Mutating a minibinder against HypC

The target is the hydrogenase isoenzymes formation protein HypC, from Betaproteobacteria.

Target sequence: MCIGMPMQVTAVEPGHALCEGRGERRRVTTALVGEVAPGDWLLVFLGDARERIDAERASEVNAALDLVLDAMQGQGADGEAGFELPSRMSAEQLRQLAHG

Starting binder sequence: SSEEVERVLSFLARQMRRYDVNSPEGRRKLIRGIIREGSEEIKRAALKIFETFAGNPRLLEILMQIFIQ

This is the structural model for those sequences.
């Protein structure tokens, strides 16, 4: 399993593109998306471009990736939605929820 | 770490494919599945990610897009 990362094309080569995104630079294959141009945004999985996206979509995906990172670091939305969230329950409470 | 993120998201994606995340019952079954099948390290992260995204249909759609199906 790999995660899609928004990357912007900086240069084009036959069958490949040099891309930048999220502080990384990669040389990615472009066979699945066809011809690309500098400035294009791609959704990249490891070393392969799988989807062409626009700048607004790239921004949305980056925001979602930021939220994932925040959640894994113990940060994120601390909504008092009226009930205790499962992520904050004790091990006993989780066991009861799973088996009840 | 990038490797840890991939493990958690892989696990969450597998659970989300089993259940209808668009229905309240499907979401309850998903949460139970995460608790039953996840290691202690993984299940809390997966729950928190899902809780963050489940309240916003657009964010949930994006989460599903960034997984390899």
């Amino acid at each position: 399993m790999c995660i899609g990362m928004p990357m912007q094309v900086t240069a084009v080569e036959p069958g490949h593109a040099l891309c930048e995104g999220r502080g990384e630079r990669r040389r990615v294959t472009t066979a699945l998306v066809g011809e690309v141009a500098p400035g294009d945004w791609l959704l990249v999985f490891l070393g392969d471009a799988r989807e062409r996206i626009d700048a607004e979509r790239a921004s949305e995906v980056n925001a979602a990736l930021d939220l994932v990172l925040d959640a894994m670091q113990g940060q994120g939305a601390d909504g008092e939605a009226g009930f205790e969230l499962p992520s904050r329950m004790s091990a006993e409470q989780l066991r009861q929820l799973a088996h009840g | 770490s990038s490797e840890e993120v991939e493990r958690v998201l892989s696990f969450l994606a597998r659970q989300m494919r089993r259940y209808d995340v668009n229905s309240p019952e499907g979401r309850r079954k998903l949460i139970r599945g995460i608790i039953r099948e996840g290691s202690e390290e993984i299940k809390r992260a997966a729950l928190k990610i899902f809780e963050t995204f489940a309240g916003n249909p657009r964010l949930l759609e994006i989460l599903m897009q960034i997984f390899i199906q």

All structures and effects on binding are computed rather than measured, and the predictions may be mistaken.

Round 1. Is the I31W variant, mutated in the binder's second helix, predicted to retain less affinity for the target than the incumbent, here the starting design?

Result: Yes, it is expected to retain less. Binder I31 rests against target P86. With tryptophan there, the binder cannot be placed reliably, so its new contacts are unknown. The large indole ring may not fit where a compact branched side chain did. I31 stays.

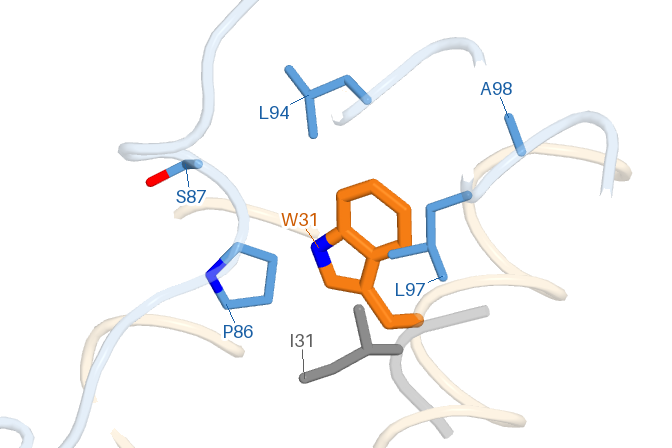
I31W near target P86, L94 and L97, with the old side chain in gray, the new one in orange and target residues in blue. Here and below, any dashes link polar atoms that lie close in one sampled model; the text counts only contacts that most of the models share.

Round 2. After V8F, in the first helix, is the binder modelled to hold the target more or less avidly?

Result: Less avidly, the prediction suggests. V8 joins binder E4, V5 and I49 around target M72. The phenylalanine variant has no dependable bound arrangement, and a plausible reading is that the ring crowds a methionine that is already well surrounded. The incumbent stands.

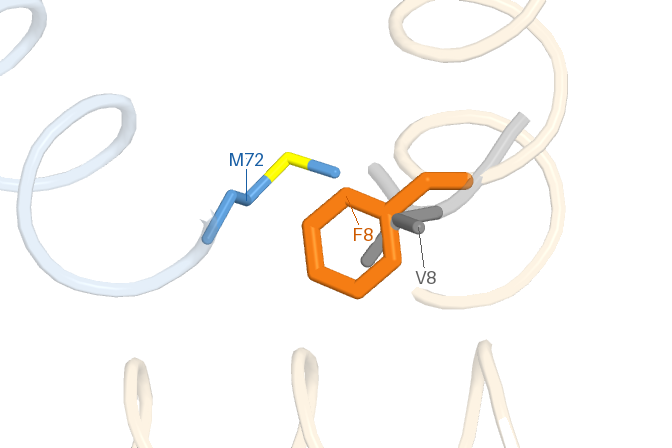
V8F beside target M72, with the variant laid onto the earlier design's pose.

Round 3. Were the binder to carry I66D, in its fourth helix, how would it fare relative to the incumbent?

Result: Likely worse, as computed. Binder I66 lies against target I3 and forms a backbone-to-backbone hydrogen bond with target G4. How the aspartate variant docks is uncertain. It could in principle make the same backbone bond, so the likelier problem is the cost of stripping water from a charge in a nonpolar site. I66 is kept.

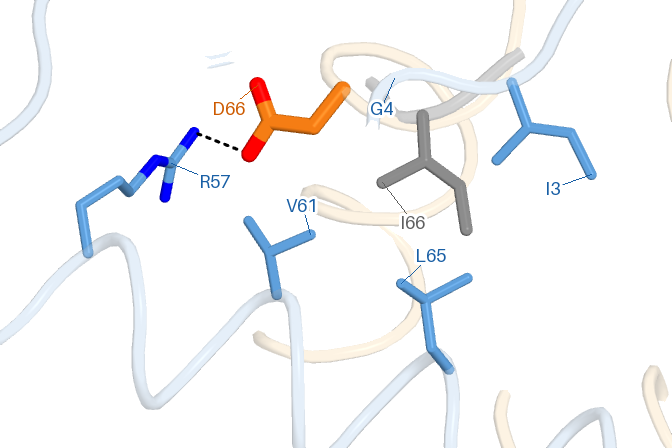
I66D with target I3, G4, V61 and L65.

Round 4. With Q65E, also in the fourth helix, is predicted binding tightened or loosened?

Result: Seemingly neither. Binder Q65 touches target L43 and hydrogen bonds to target E51 and R57. Glutamate exchanges these for a salt bridge with R57. Elsewhere, binder I66 gains target L65 while binder L59 loses target L67. The gains and losses may simply cancel, and the mutation is not adopted.

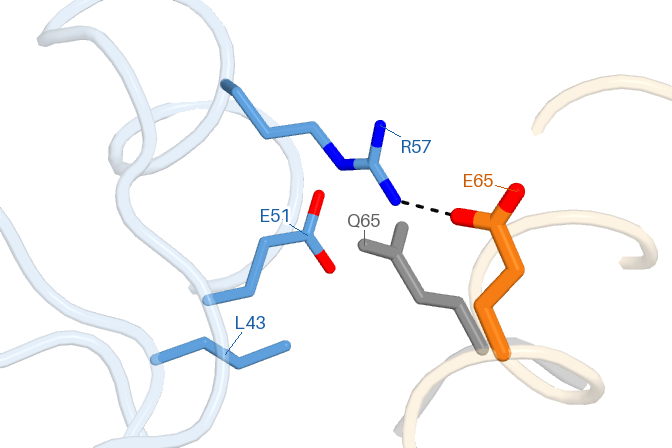
Q65E with target L43, E51 and R57.

Round 5. Does the K48R variant, altered in the third helix, retain less computed affinity than the incumbent?

Result: No, it is predicted to hold more. Binder K48 touches target A71 and hydrogen bonds to the backbone of target Q75. Arginine bonds to the backbone of A71 instead and lies against target G74 and S87. Binder A45 and I49 also pick up target M72 and A71, respectively. The broad, flat guanidinium group may help by linking two stretches of the target. K48R is carried forward.

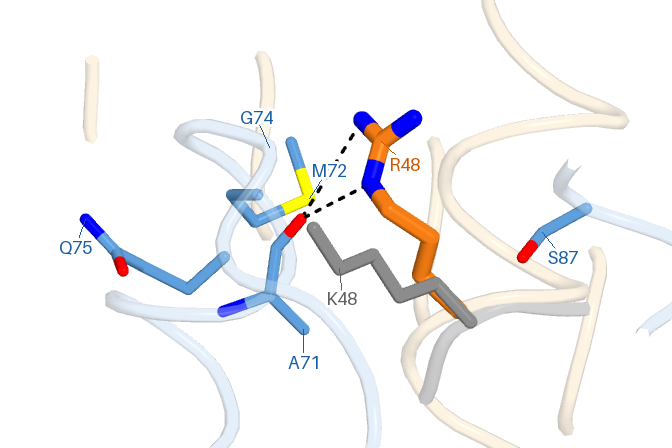
K48R among target A71, G74, Q75 and S87.

Round 6. After I35W, in the second helix, is the binder expected to bind more or less avidly?

Result: Less avidly, it seems. Binder I35 nestles among target L94, L97 and A98. Tryptophan keeps L94 but otherwise meets target A91 and R95. Although binder I31 gains L97, binder R36 no longer leans on A98, and binder R44 loses its hydrogen bonds to the backbone of target S87 and M89. The bulky ring probably disturbs the fit along this whole segment. I35 stays.

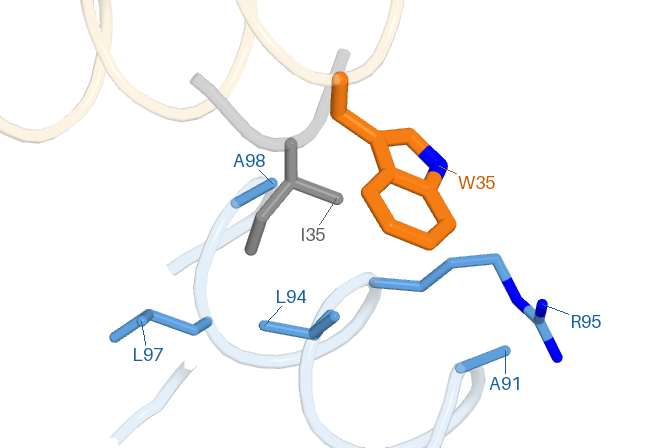
I35W with target A91, L94, R95, L97 and A98.

Round 7. Were the first helix to carry L9F, how would the binder fare against the target?

Result: It is predicted to be on par with the incumbent. Binder L9 contacts target I3 and V68, and phenylalanine keeps both while reaching target M72. Binder I66 gains target L65, but binder A45, I49 and T52 lose touch with target M72, A71 and L67, respectively. The site appears to accommodate a ring without profiting from it, so L9 remains.

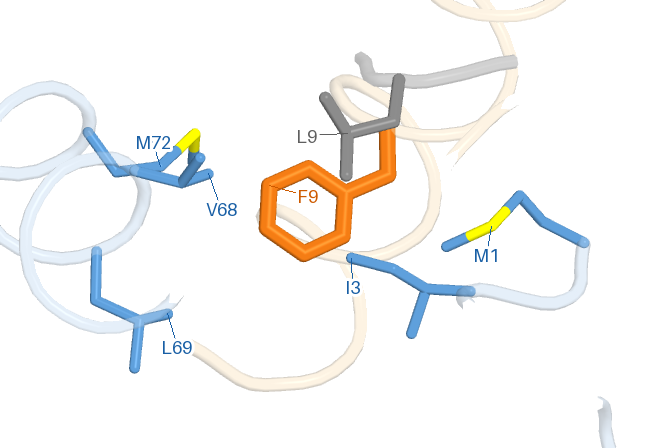
L9F with target I3, V68 and M72.

Round 8. With R48L, in the third helix, is modelled binding tightened or loosened?

Result: Loosened, by the look of the prediction. Binder R48 hydrogen bonds to the backbone of target A71 and touches target G74 and S87. Leucine reaches A71 and S87, but its side chain cannot donate a hydrogen bond. Since lysine and arginine both bond to the target's backbone, this position seems to suit a long donor. R48 is retained.

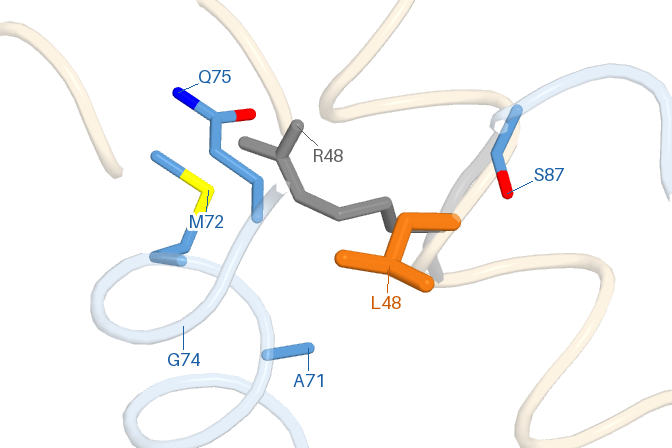
R48L with target A71, G74 and S87.

Round 9. Is F53L, in the third helix, expected to leave the binder with less affinity than the incumbent?

Result: Yes, the computed affinity is lower. Binder F53 spans A64, L67 and V68 on a target helix, whereas leucine reaches only L67. Binder L59, I66 and I68 gain contacts, but binder Q65 loses its hydrogen bond to target E51. The aromatic ring probably covers this nonpolar face in a way the smaller side chain cannot. F53 stays.

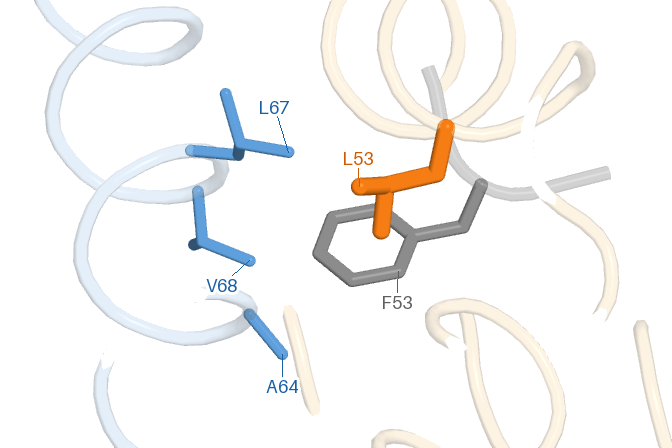
F53L against target A64, L67 and V68.

Round 10. After L47N, in the third helix, does the modelled binder hold the target more or less avidly?

Result: Far less avidly, according to the prediction. Binder L47 sits against target P86 and S87, and the asparagine variant yields no trustworthy placement. Putting a polar amide in place of leucine may remove a hydrophobic anchor, though there are no new contacts to confirm this. The incumbent is unchanged.

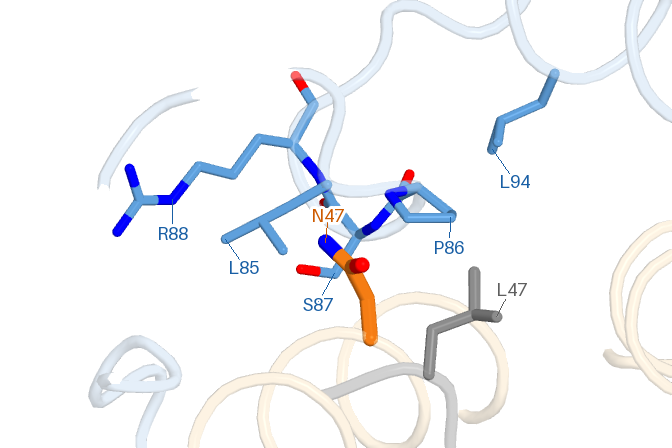
L47N near target P86 and S87, with the variant laid onto the earlier design's pose.

Round 11. Were the binder to carry E51V, one turn farther along that helix, how would it compare with the incumbent?

Result: It is expected to fare worse. Binder E51 lies against target L85 and S87, hydrogen bonding to both the backbone and the side chain of the serine. With valine the binder shifts, and the new side chain meets target M89 and L97. Binder R28 gains target A98, but binder I31 leaves target P86 and binder I35 leaves target L94. The glutamate's bonds may hold the partners in register, and it is kept.

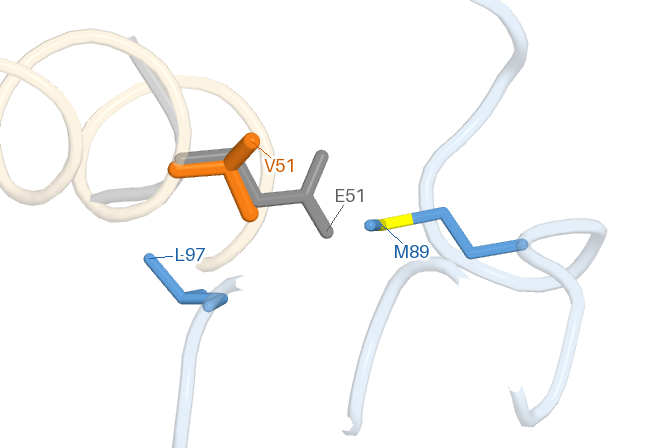
E51V with target M89 and L97, with the old binder laid onto the new pose.

Round 12. With Q69N, at the binder's C-terminus, is computed binding tightened or loosened?

Result: Apparently neither. Glutamine only grazes target F45 and R50, and asparagine does the same, while binder I49 slips away from target A71. Shortening an amide side chain this loosely engaged probably matters little. Q69 remains.

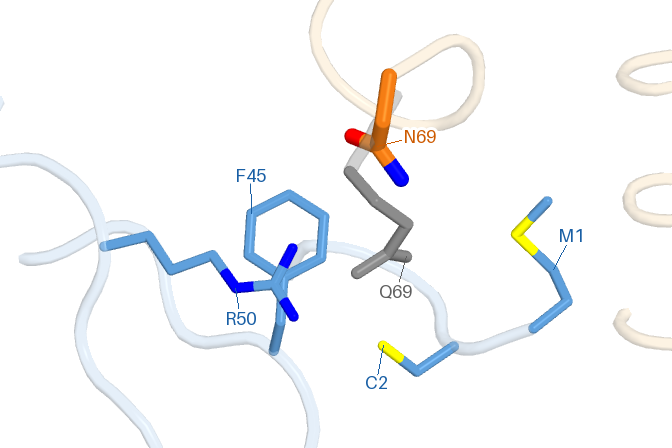
Q69N near target F45 and R50.

Round 13. Does the binder with E51N, in its third helix, retain less predicted affinity than the incumbent?

Result: Yes, it is modelled to retain less. Asparagine makes neither of the glutamate's hydrogen bonds to target S87 and merely brushes target A81, L85 and L94. Binder R32 and R36 also lose their bonds to the backbone of target L97 and A98. Taken with valine, this suggests that the site needs glutamate's reach, its charge or both, and that polarity alone is insufficient. The binder keeps E51.

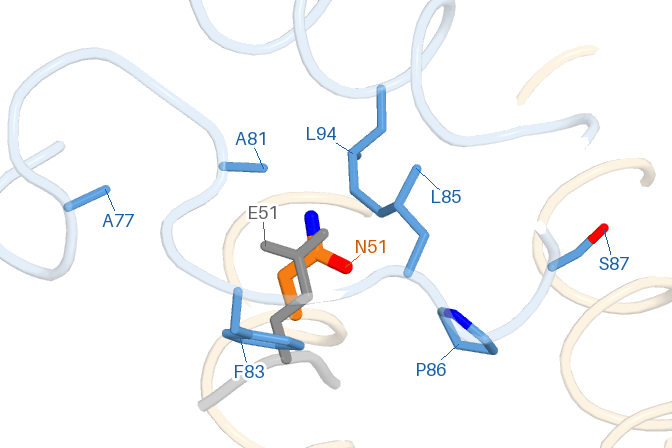
E51N with target A81, L85, S87 and L94.

Round 14. After Q65S, in the fourth helix, is the binder predicted to bind more or less avidly?

Result: More avidly, it seems. Serine keeps the hydrogen bond to target R57 while giving up the glutamine's contacts with target L43 and E51. Target A71 now rests against binder R48 in place of binder I49. The contacts alone do not explain the gain. Glutamine, glutamate and serine all engage R57, and perhaps the short serine does so with less flexibility to lose. Q65S joins the incumbent.

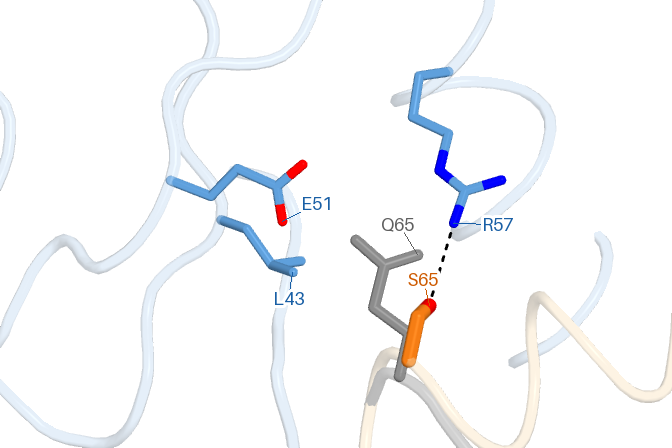
Q65S with target L43, E51 and R57.

Round 15. Were the third helix to carry L47H, how would the binder fare relative to the incumbent?

Result: Far worse, as computed. Where leucine presses against target P86 and S87, histidine only skims S87. Binder I31 also loses P86, binder R44 loses its bond to the S87 backbone, and binder E6 parts from target I3. As with asparagine, a more polar side chain seems unable to secure this segment. L47 stays.

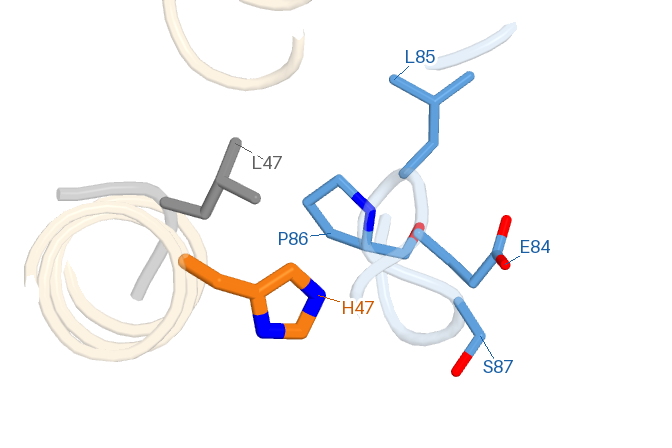
L47H near target L85, P86 and S87, with the old binder laid onto the new pose.

Round 16. With L47F at the same position, is predicted binding tightened or loosened?

Result: Loosened, by the look of it. Phenylalanine preserves the leucine's contacts with target P86 and S87 and adds target L94, while binder E6 loses target I3. The setback is smaller than with asparagine or histidine, which suggests that nonpolar character matters most and that leucine's shape fits better than a ring. The mutation is dropped.

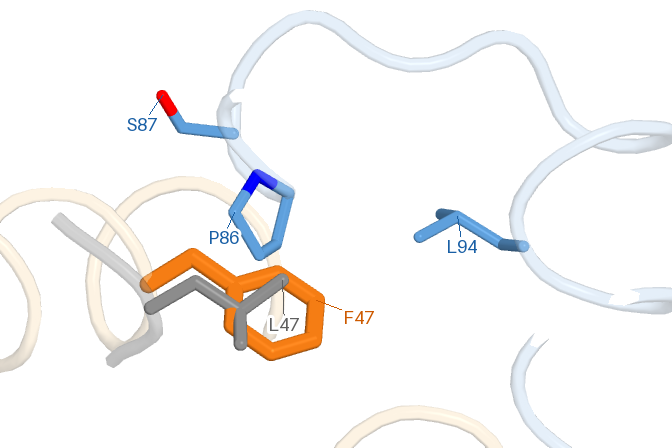
L47F with target P86, S87 and L94.

Round 17. Is the F67I variant, changed in the fourth helix, expected to retain less affinity than the incumbent?

Result: No, it is predicted to hold more. Both side chains make only glancing contact with target M1. The neighboring binder I66, however, now settles against target G4 and V61, while binder R48 no longer presses on target A71. The benefit may therefore be indirect, with the smaller residue letting the end of the helix seat more closely. F67I is carried forward.

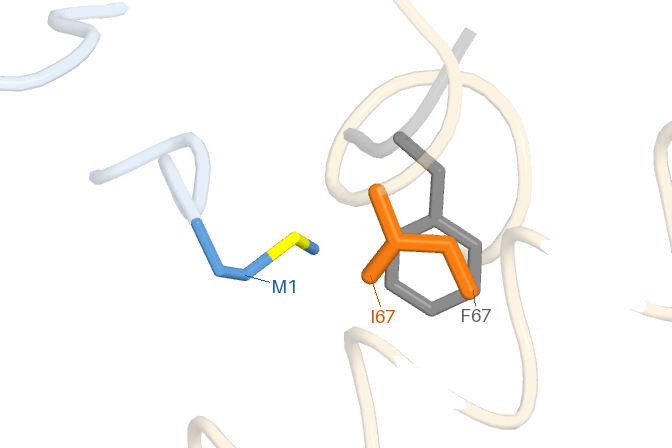
F67I beside target M1.

Round 18. After E61W, in the fourth helix, is the binder modelled to bind more or less avidly?

Result: Apparently neither; predicted binding looks unchanged. Binder E61 forms a salt bridge with target R57, and tryptophan lies against that arginine instead. A close approach between the like charges of binder R58 and target R57 also disappears. That relief and the new packing may offset the lost salt bridge. E61 remains.

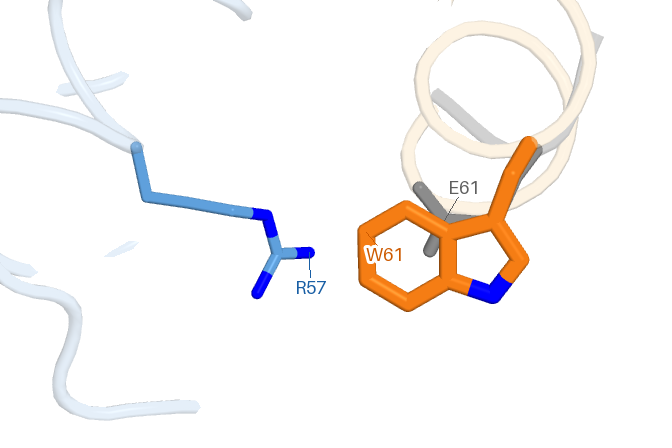
E61W beside target R57.

The best design overall carries K48R, Q65S and F67I. It is predicted to bind far better than the starting design, and its interface is modelled with confidence.

Final binder sequence: SSEEVERVLSFLARQMRRYDVNSPEGRRKLIRGIIREGSEEIKRAALRIFETFAGNPRLLEILMSIIIQ

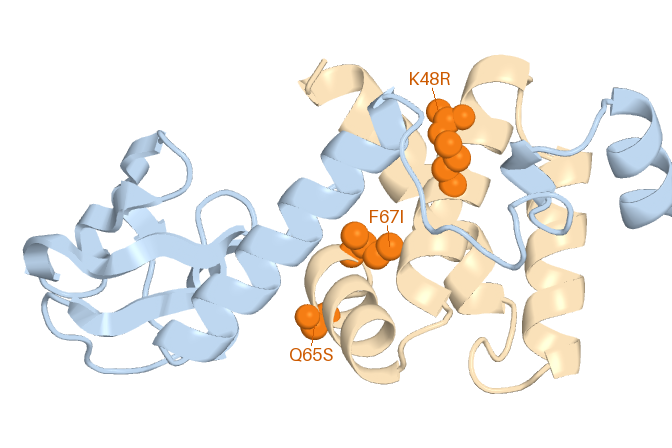
The whole final complex, with the target in pale blue, the binder in pale orange and the side chains changed by K48R, Q65S and F67I as orange spheres.

The predictions favor a binder that covers this target's nonpolar patches with closely fitting side chains. Around target P86 and S87, they call for leucine at binder position 47, supported by isoleucine at 31, with another isoleucine at 35 against target L94, L97 and A98. Along the target helix from A64 to M72, they prefer phenylalanine to leucine at binder position 53 and valine to phenylalanine at 8, while position 9 accepts either leucine or phenylalanine. Near the target's N-terminus, they favor isoleucine at binder positions 66 and 67.

Among polar residues, the predictions favor glutamate at binder position 51 to hydrogen bond with target S87, arginine at 48 to reach the backbone of target A71 and M72, and serine at 65 to meet target R57. Binder positions 61 and 69 tolerate the one substitution tried at each. The changes to avoid are large rings at 8, 31, 35 and 47, aspartate at 66, shorter side chains that give up the hydrogen bonds at 48 and 51, and, above all, a polar residue at 47.